Student: The target is a NUDIX family hydrolase from Enterobacterales: MIPRLGEKHFTASAIILDEDHRVLMHFHHKLQCWLYPGGHVEPNEEPQEALQREVKEEVGIETRIIDCARHSAIALVNDQQDVVELPSPLTILCERIGDKNGGYHWHIDLIYLCRSPAACVAAHSGFKWFTMAEVEKLACPRELPSLIGRAIDLCRHVTPR

The starting design is a 78-residue minibinder: SEERREALEDELEAVFNDMKENVRKNTKKQAALAALGGGAAEEAKKQQEKFDKKLAKLVKQYEKVEAMLIAQRAKEAQ

Predicted complex (target, then binder):
């Protein structure tokens, strides 16, 4: 097995779905592709905190994080409250990020599933809502349509009516 | 040209970062004013209005630079 060499940064990103399962995305002009909001986890931040901060800064909203963990009915028990369970992301990706000089580094990207009403989004940063059919036609990273498909599937199977 | 495109990309990124910083600053200021209680309500309102005005200007600037970048890329594709 060949290790992935190079600098690694933790990032948190949000797949935000509205009431009709449209996804919120923004065109990244340097990368020439559509992306969801996200950014680096700062020192002393938990990943879900970084997610909320980045969504607030980029989109202007607070969003609801969906805990994607498949739980049995058995809750984690710790009566001293010195261990807390954080929401699980939809997935974690290792993404190669090109540098200006032809090198690269890596993002360990914790991708959270979130929900927000379409009416709550401020349009101050060029974010737009897309249906799954529209996403399949966008210039976006190759994995993004299948990843958004997982997000929608999870919402349809585990989210109350 | 490539130099003009790159300058527009840098300007757009700078405006985007200014918008993020403006939100970050306002979030901190509003939290601090909320902690002071009722005597700070008028100041919180004034700060929110200042924030809203600055954000609206930055959004217009972002849209303007974005339109120029799109036009520049269209020229390069010809």
């Amino acid at each position: 097995m060949i290790p992935r060499l190079g600098e690694k940064h933790f990032t948190a990103s949000a797949i935000i779905l509205d009431e009709d399962h449209r996804v919120l995305m923004h065109f990244h002009h340097k990368l020439q592709c559509w992306l969801y909001p996200g950014g680096h986890v700062e020192p002393n931040e938990e990943p879900q905190e970084a997610l909320q901060r980045e969504v607030k800064e980029e989109v202007g909203i607070e969003t609801r994080i969906i805990d994607c963990a498949r739980h049995s009915a058995i809750a984690l028990v710790n009566d001293q409250q010195d261990v807390v369970e954080l929401p699980s992301p939809l997935t974690i990706l290792c993404e190669r990020i090109g540098d200006k000089n032809g090198g690269y580094h890596w993002h360990i990207d914790l991708i959270y599933l979130c929900r927000s009403p379409a009416a709550c989004v401020a349009a101050h940063s060029g974010f737009k809502w897309f249906t799954m059919a529209e996403v399949e036609k966008l210039a976006c990273p190759r994995e993004l349509p299948s990843l958004i498909g997982r997000a929608i599937d999870l919402c349809r199977h585990v989210t109350p009516r | 040209s490539e130099e003009r495109r790159e300058a527009l990309e840098d300007e757009l990124e700078a405006v985007f970062n200014d918008m993020k910083e403006n939100v970050r600053k306002n979030t901190k200021k509003q939290a601090a004013l909320a902690a002071l209680g009722g005597g700070a309500a008028e100041e919180a309102k004034k700060q929110q209005e200042k924030f809203d005005k600055k954000l609206a200007k930055l959004v217009k600037q972002y849209e303007k630079v974005e339109a120029m970048l799109i036009a520049q890329r269209a020229k390069e594709a010809q």

Where do they meet?

Tutor: The complexes are computer models, so every structure and binding outcome here is predicted rather than measured. The site includes a largely acidic helical stretch of the target, from Arg53 to Glu58, and loops bearing His29, Lys30, Glu42, His124 and Ser125. The binder's first helix runs from His29 and Lys30 across the acidic patch, while its second lies against His124, Ser125, His29 and the strand residue Gln32.

Student: With the starting design as the parent sequence, tell me what the binder mutations Gly39→Asp/Tyr62→Phe do to predicted affinity.

Tutor: They lower predicted affinity sharply. Gly39 is a loop residue with no lasting target contact, while Tyr62, in the second helix, rests against the target's Ser125. The variant cannot be placed reliably on the target. Losing either glycine's flexibility or tyrosine's hydroxyl could be responsible.

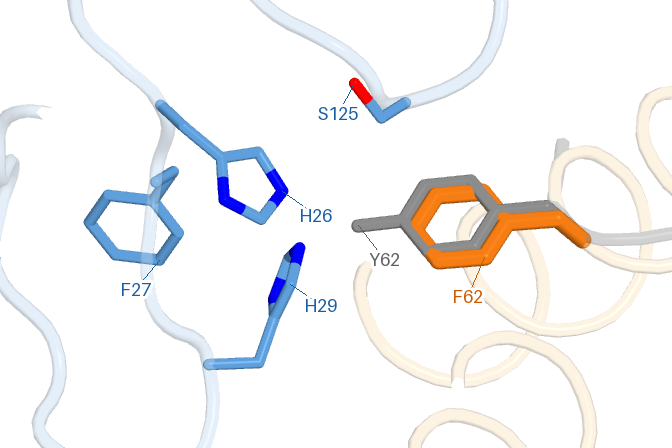
Tyr62→Phe on the parent's pose, with the old side chain gray, the new one orange, and target residues His26, Phe27, His29 and Ser125 blue. Here and below, any dashes link polar atoms that lie close in one sampled model; the text follows the consensus of the predictions, so the two can differ.

Student: Should Lys20→Asn/Leu55→Ala be considered a gain-of-binding variant?

Tutor: No, it is predicted to lose much of its binding. Lys20, in the first helix, forms salt bridges with the target's Glu54 and Glu58, whereas Leu55, in the second, has no steady hold on the target. No clear binding mode remains. Short, neutral asparagine cannot replace those bridges, though alanine might also loosen the binder's own packing.

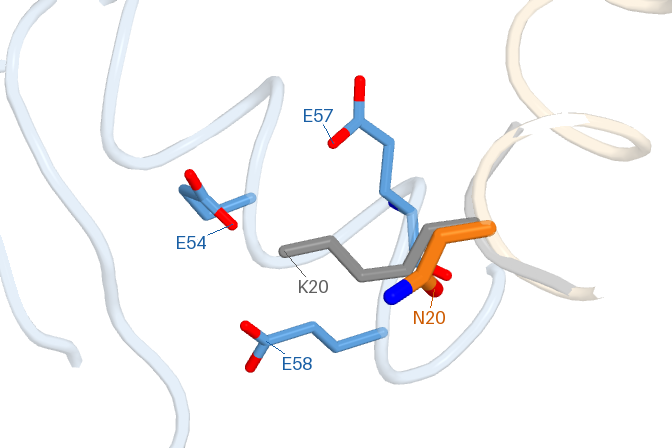
Lys20→Asn on the parent's pose, beside target residues Glu54, Glu57 and Glu58.

Student: Is Glu13→Trp predicted to bind less well than the parent sequence?

Tutor: Yes, far weaker binding is predicted. Glu13, in the first helix, pairs with the target's Lys30, and with tryptophan the binder's placement becomes uncertain. A bulky, uncharged ring probably suits this polar spot poorly.

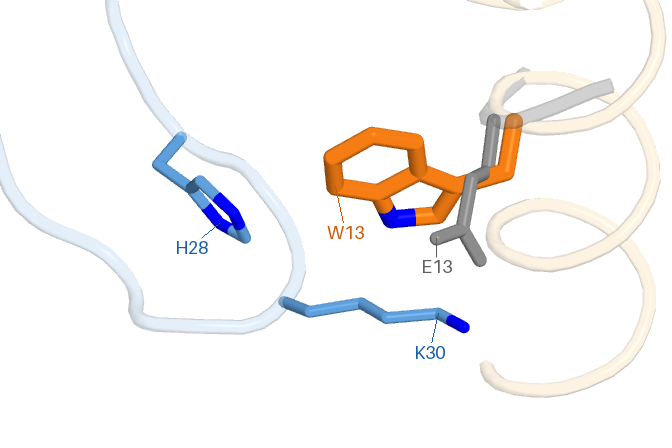
Glu13→Trp on the parent's pose, with the target's His28 and Lys30.

Student: What does Arg24→His do to computed affinity?

Tutor: It greatly lowers computed affinity. From the first helix, Arg24 forms a salt bridge with the target's Glu42 and leans on Glu57, despite the like charge of the target's Arg53 nearby. Histidine yields no dependable complex. Shorter and mostly neutral, it presumably gives up more attraction than it relieves repulsion.

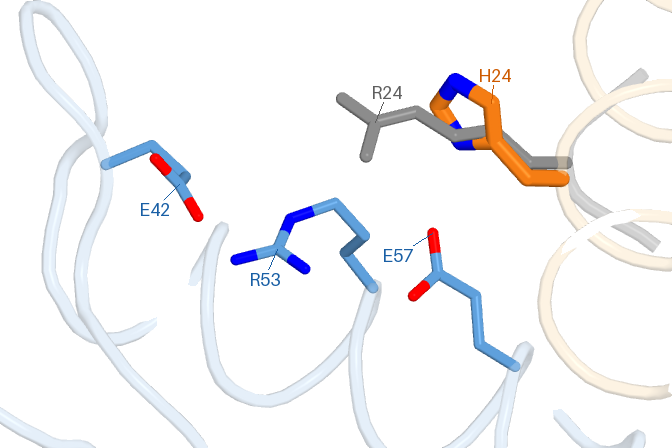
Arg24→His among target residues Glu42, Arg53 and Glu57.

Student: Does Asp10→Tyr/Leu55→Gln count as a gain of binding?

Tutor: No, the prediction is a heavy loss. Asp10, early in the first helix, also pairs with the target's Lys30, and this design has no well-defined position on the target. Tyrosine removes a complementary charge while glutamine makes a hydrophobic position polar, so the causes cannot be separated.

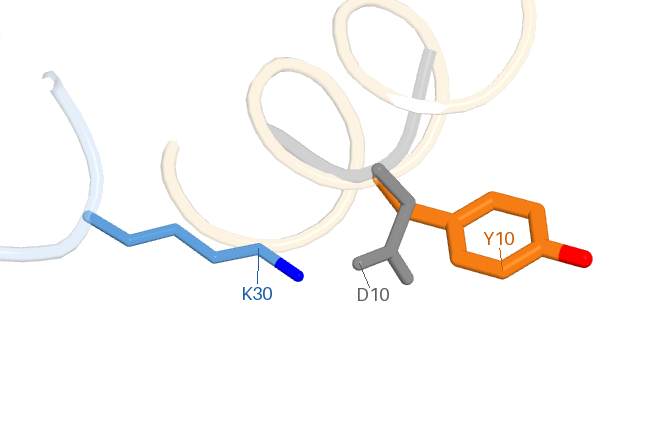
Asp10→Tyr on the parent's pose, next to the target's Lys30.

Student: Would Lys25→Gln be expected to bind less well than the parent sequence?

Tutor: No, better binding is expected, and this design becomes the parent sequence. Position 25 is in the first helix, but neither lysine nor glutamine keeps a contact with the target, so the contacts do not explain the gain.

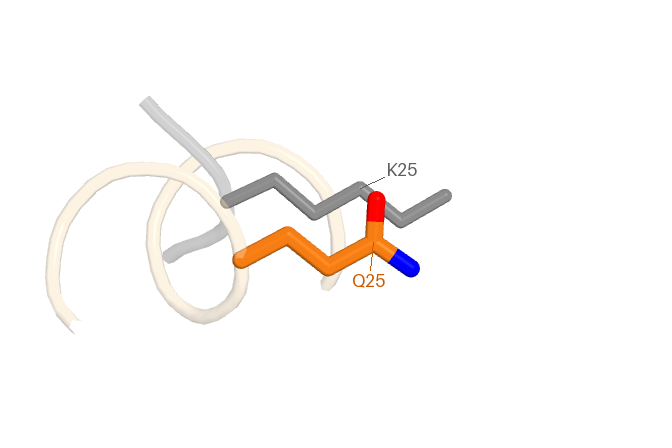
Lys25→Gln, with no target residue near enough to draw.

Student: Tell me how Leu12→Asp affects modelled affinity.

Tutor: Predicted affinity falls steeply. Leu12, in the first helix, lies against the target's His29, and with aspartate the binder finds no convincing fit. The histidine probably benefits from a nonpolar cover that a small, charged side chain cannot provide.

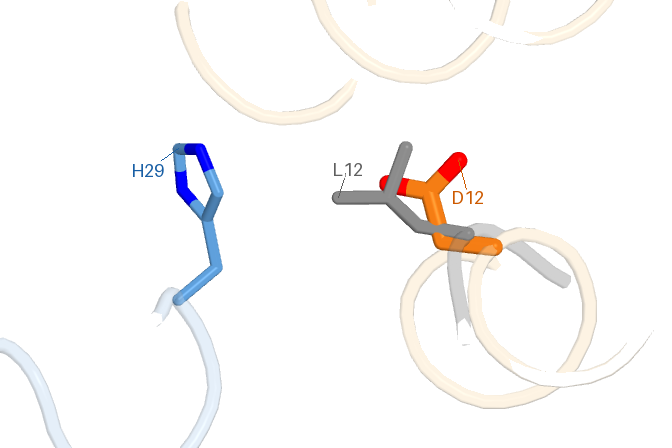
Leu12→Asp on the parent's pose, beside the target's His29.

Student: Should Glu66→Gly be considered a gain-of-binding mutation?

Tutor: No, modelled binding is far weaker. Glu66, in the second helix, both hydrogen-bonds to the target's His29 and packs against it. Glycine leaves the arrangement of the complex unresolved, plausibly because it has no side chain for either job. It also tends to destabilize helices.

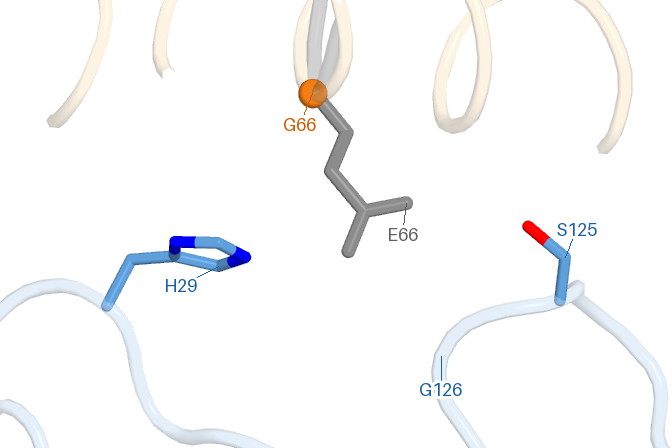
Glu66→Gly on the parent's pose, with target residues His29, Ser125 and Gly126.

Student: Is weaker binding predicted for Arg24→His/Arg73→Val?

Tutor: Yes, much weaker binding is expected. In the parent, Arg24 pairs with the target's Glu42, and Arg73, in the second helix, hydrogen-bonds to the backbone of the target's His29 and touches Gln32. The variant has no reliable placement. Valine's side chain cannot make that hydrogen bond, but Arg24→His is already damaging alone, so valine's share is unknown.

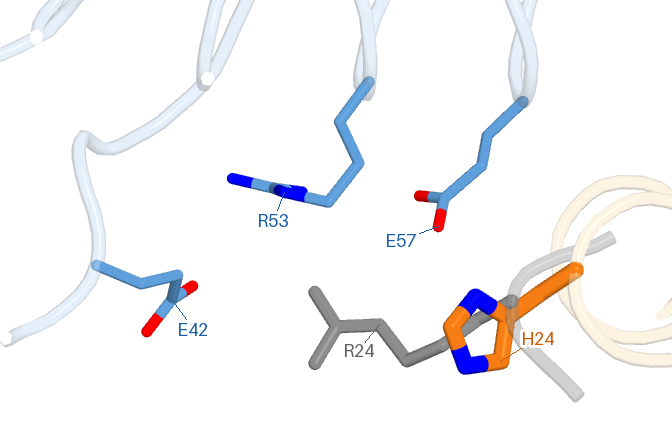
Arg24→His in this double mutant, with the target's Glu42, Arg53 and Glu57.

Student: What does Lys20→Arg do to computed affinity?

Tutor: It cuts predicted affinity severely. Arginine keeps the charge that lysine offers the target's Glu54 and Glu58, yet no trustworthy complex emerges. Together with the asparagine design, this suggests that shape matters as well as charge: lysine's compact tip may fit where a broad guanidinium group does not.

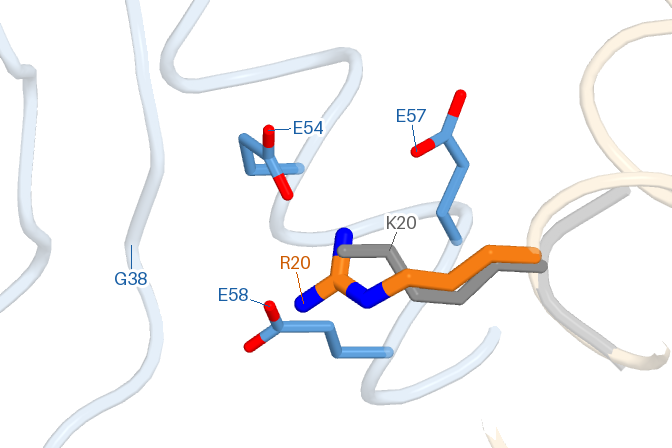
Lys20→Arg on the parent's pose, with target residues Gly38, Glu54, Glu57 and Glu58.

Student: Is Glu66→Lys a gain-of-binding variant?

Tutor: No, it shows a large computed loss. Glutamate can accept a hydrogen bond from the target's His29, whereas lysine's side chain only donates and has the opposite charge. That mismatch may be why the binder's position becomes ill-defined.

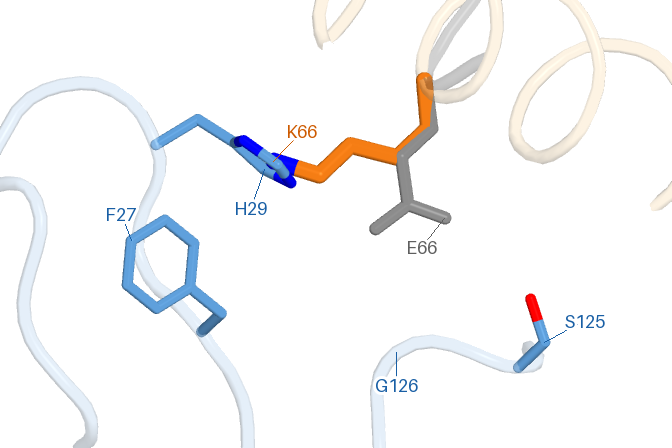
Glu66→Lys on the parent's pose, with the target's Phe27, His29, Ser125 and Gly126.

Student: Would Glu63→Ser be expected to bind less well than the parent sequence?

Tutor: Yes, by a wide predicted margin. In the current parent, Glu63 of the second helix rests on the target's Ser125, and the mutant has no clear way of sitting on the target. Serine may be too short to reach, and it favors helices less, but so modest a contact hardly explains the size of the loss.

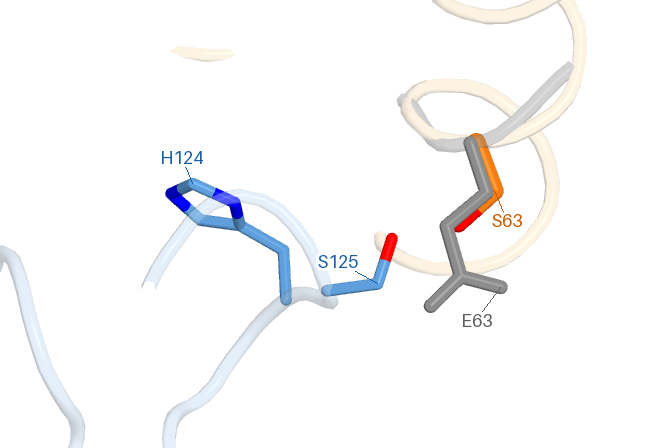
Glu63→Ser on the parent's pose, near the target's His124 and Ser125.

Student: Tell me what Met19→Lys does to modelled affinity.

Tutor: It raises predicted affinity. Met19, in the first helix, lies against the target's His124, while lysine instead hydrogen-bonds to the backbone of the target's Glu58. It keeps a long, flexible chain and adds a positive donor, which plausibly suits the acidic patch. The parent sequence now carries Met19→Lys/Lys25→Gln.

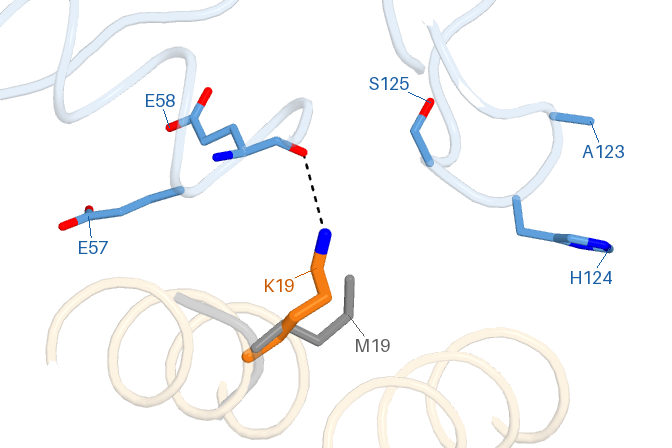
Met19→Lys with target residues Glu57, Glu58, Ala123, His124 and Ser125.

Student: Should Glu66→His be counted as a gain of binding?

Tutor: No, predicted binding drops a long way. Where glutamate hydrogen-bonds to the target's His29, histidine only grazes it. The binder's Ile70 also leaves His29, and its Glu13 loses the salt bridge to the target's Lys30. The binder's Glu9 shifts from Lys30 to His29, and its Arg24 and Tyr62 gain contacts with the target's Glu57 and Gly126, respectively. These apparently cannot make up for the looser grip on His29.

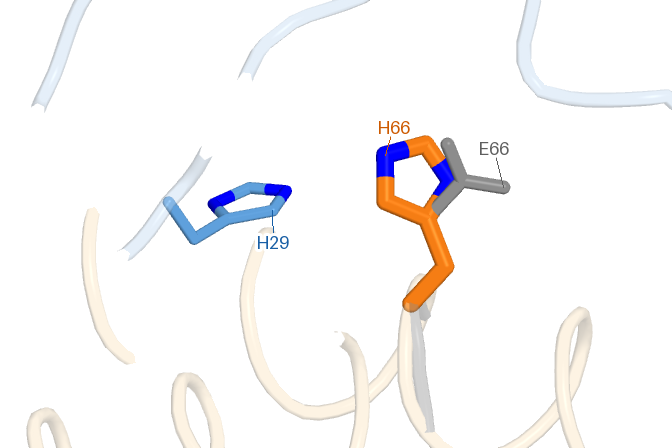
Glu66→His beside the target's His29, with the parent binder laid onto the new pose.

Student: Is Lys20→Asn/Glu66→Ser predicted to bind less well than the parent sequence?

Tutor: Yes, far poorer binding is expected. Lys20 bridges the target's Glu54 and Glu58, and Glu66 holds the target's His29. With short, neutral replacements, no credible binding mode appears. Both parts of the interface probably suffer, in unknown proportions.

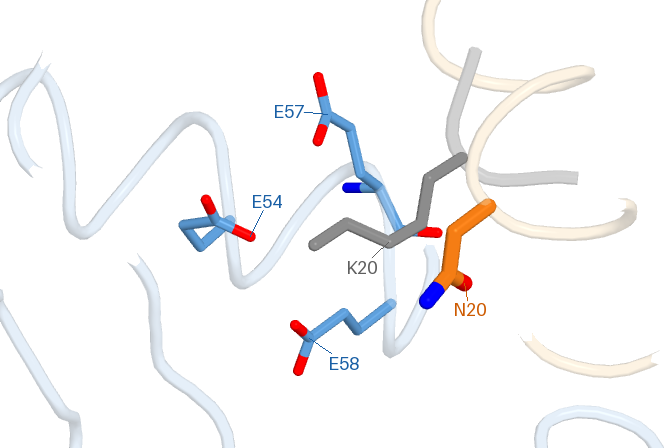
Lys20→Asn in this double mutant, with the target's Glu54, Glu57 and Glu58.

Student: What does Glu13→Tyr/Tyr62→Trp do to predicted affinity?

Tutor: It lowers modelled affinity greatly. In the parent, Glu13 pairs with the target's Lys30 and Tyr62 just brushes the target's His29. Neither new ring keeps a target contact, and the binder's Lys19 loses its hydrogen bond to the target's Glu58 backbone. This echoes the result for tryptophan at position 13, though either mutation could contribute.

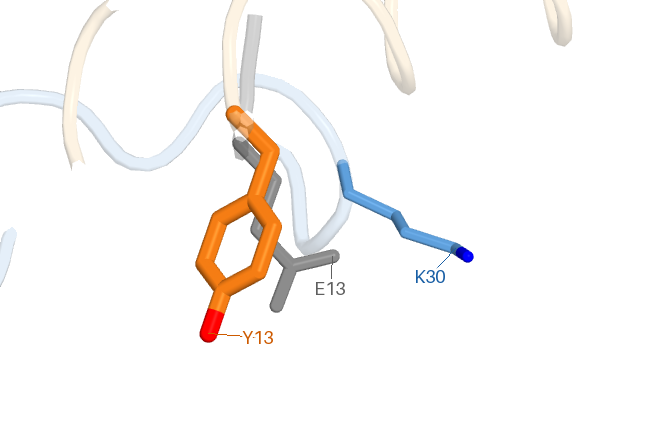
Glu13→Tyr with the target's Lys30.

Student: Is Lys19→Pro a gain-of-binding mutation?

Tutor: No, a major loss is predicted. The side chain that bonds to the target's Glu58 backbone is gone, and the binder cannot be positioned with confidence. Methionine is tolerated without that bond, so the likelier cause is proline disrupting the first helix, right beside Lys20.

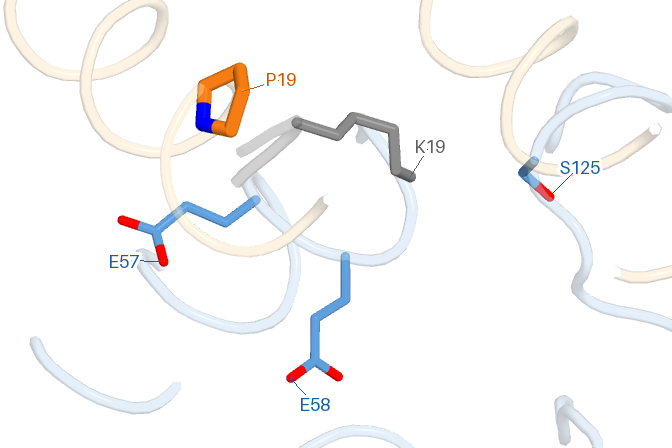
Lys19→Pro on the parent's pose, with target residues Glu57, Glu58 and Ser125.

Student: Would Asn17→Gln/Leu55→Met be expected to bind less well than the parent sequence?

Tutor: No, better binding is predicted, and both mutations are kept. Neither position 17 in the first helix nor 55 in the second steadily touches the target, before or after. The binder even loses Glu13's salt bridge to the target's Lys30 and Lys19's bond to the target's Glu58 backbone. The contacts do not account for the gain, and neither mutation can be credited alone.

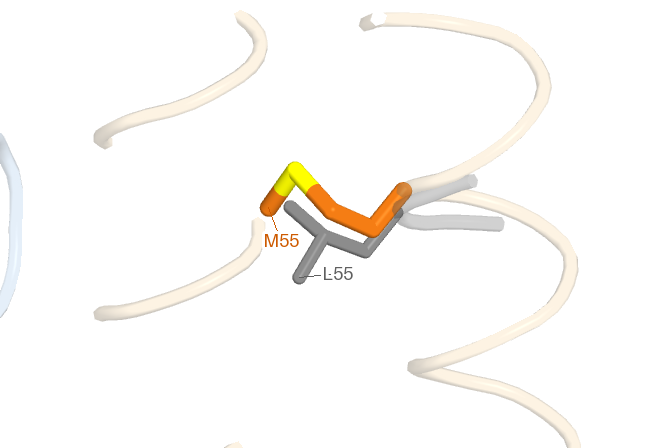
Leu55→Met, with no target residue close enough to show.

Student: Which design comes out best overall?

Tutor: The one carrying Asn17→Gln/Met19→Lys/Lys25→Gln/Leu55→Met. It is predicted to bind far better than the start, with a confidently modelled interface. Its sequence is: SEERREALEDELEAVFQDKKENVRQNTKKQAALAALGGGAAEEAKKQQEKFDKKMAKLVKQYEKVEAMLIAQRAKEAQ

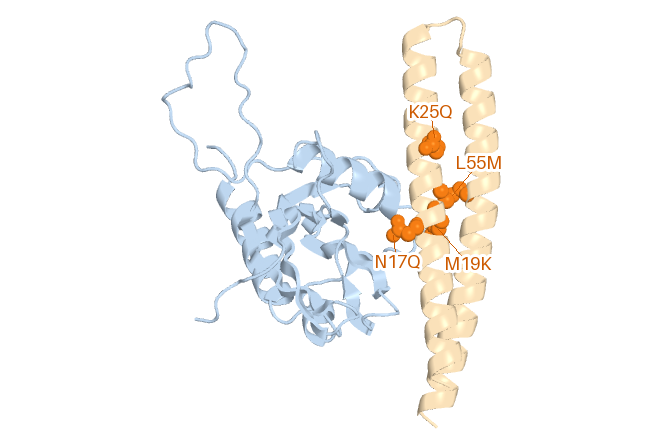
The whole final complex, with the target pale blue, the binder pale orange, and side chains that differ from the start as orange spheres.

Student: So what does this target want from a binder?

Tutor: The predictions favor positive side chains of particular shapes facing the acidic patch: Lys20 for the target's Glu54 and Glu58, and Arg24 for its Glu42 and Glu57. They also favor surrounding the target's His29 with hydrophobic Leu12, Leu69 and Ile70, a hydrogen bond from Glu66, and another from Arg73 to its backbone. The binder's Glu9, Phe16, Val23 and Val59 add packing, although, like Leu69 and Ile70, they are never varied.

Predicted gains come from keeping that core and changing positions at or beyond its edge. The predictions argue against replacing Glu66, shortening Arg24, exchanging Lys20 even for arginine, or putting aspartate at 12 or proline at 19. They also disfavor serine at 63 and large aromatic rings at 13, even though neither position keeps a target contact in the best design.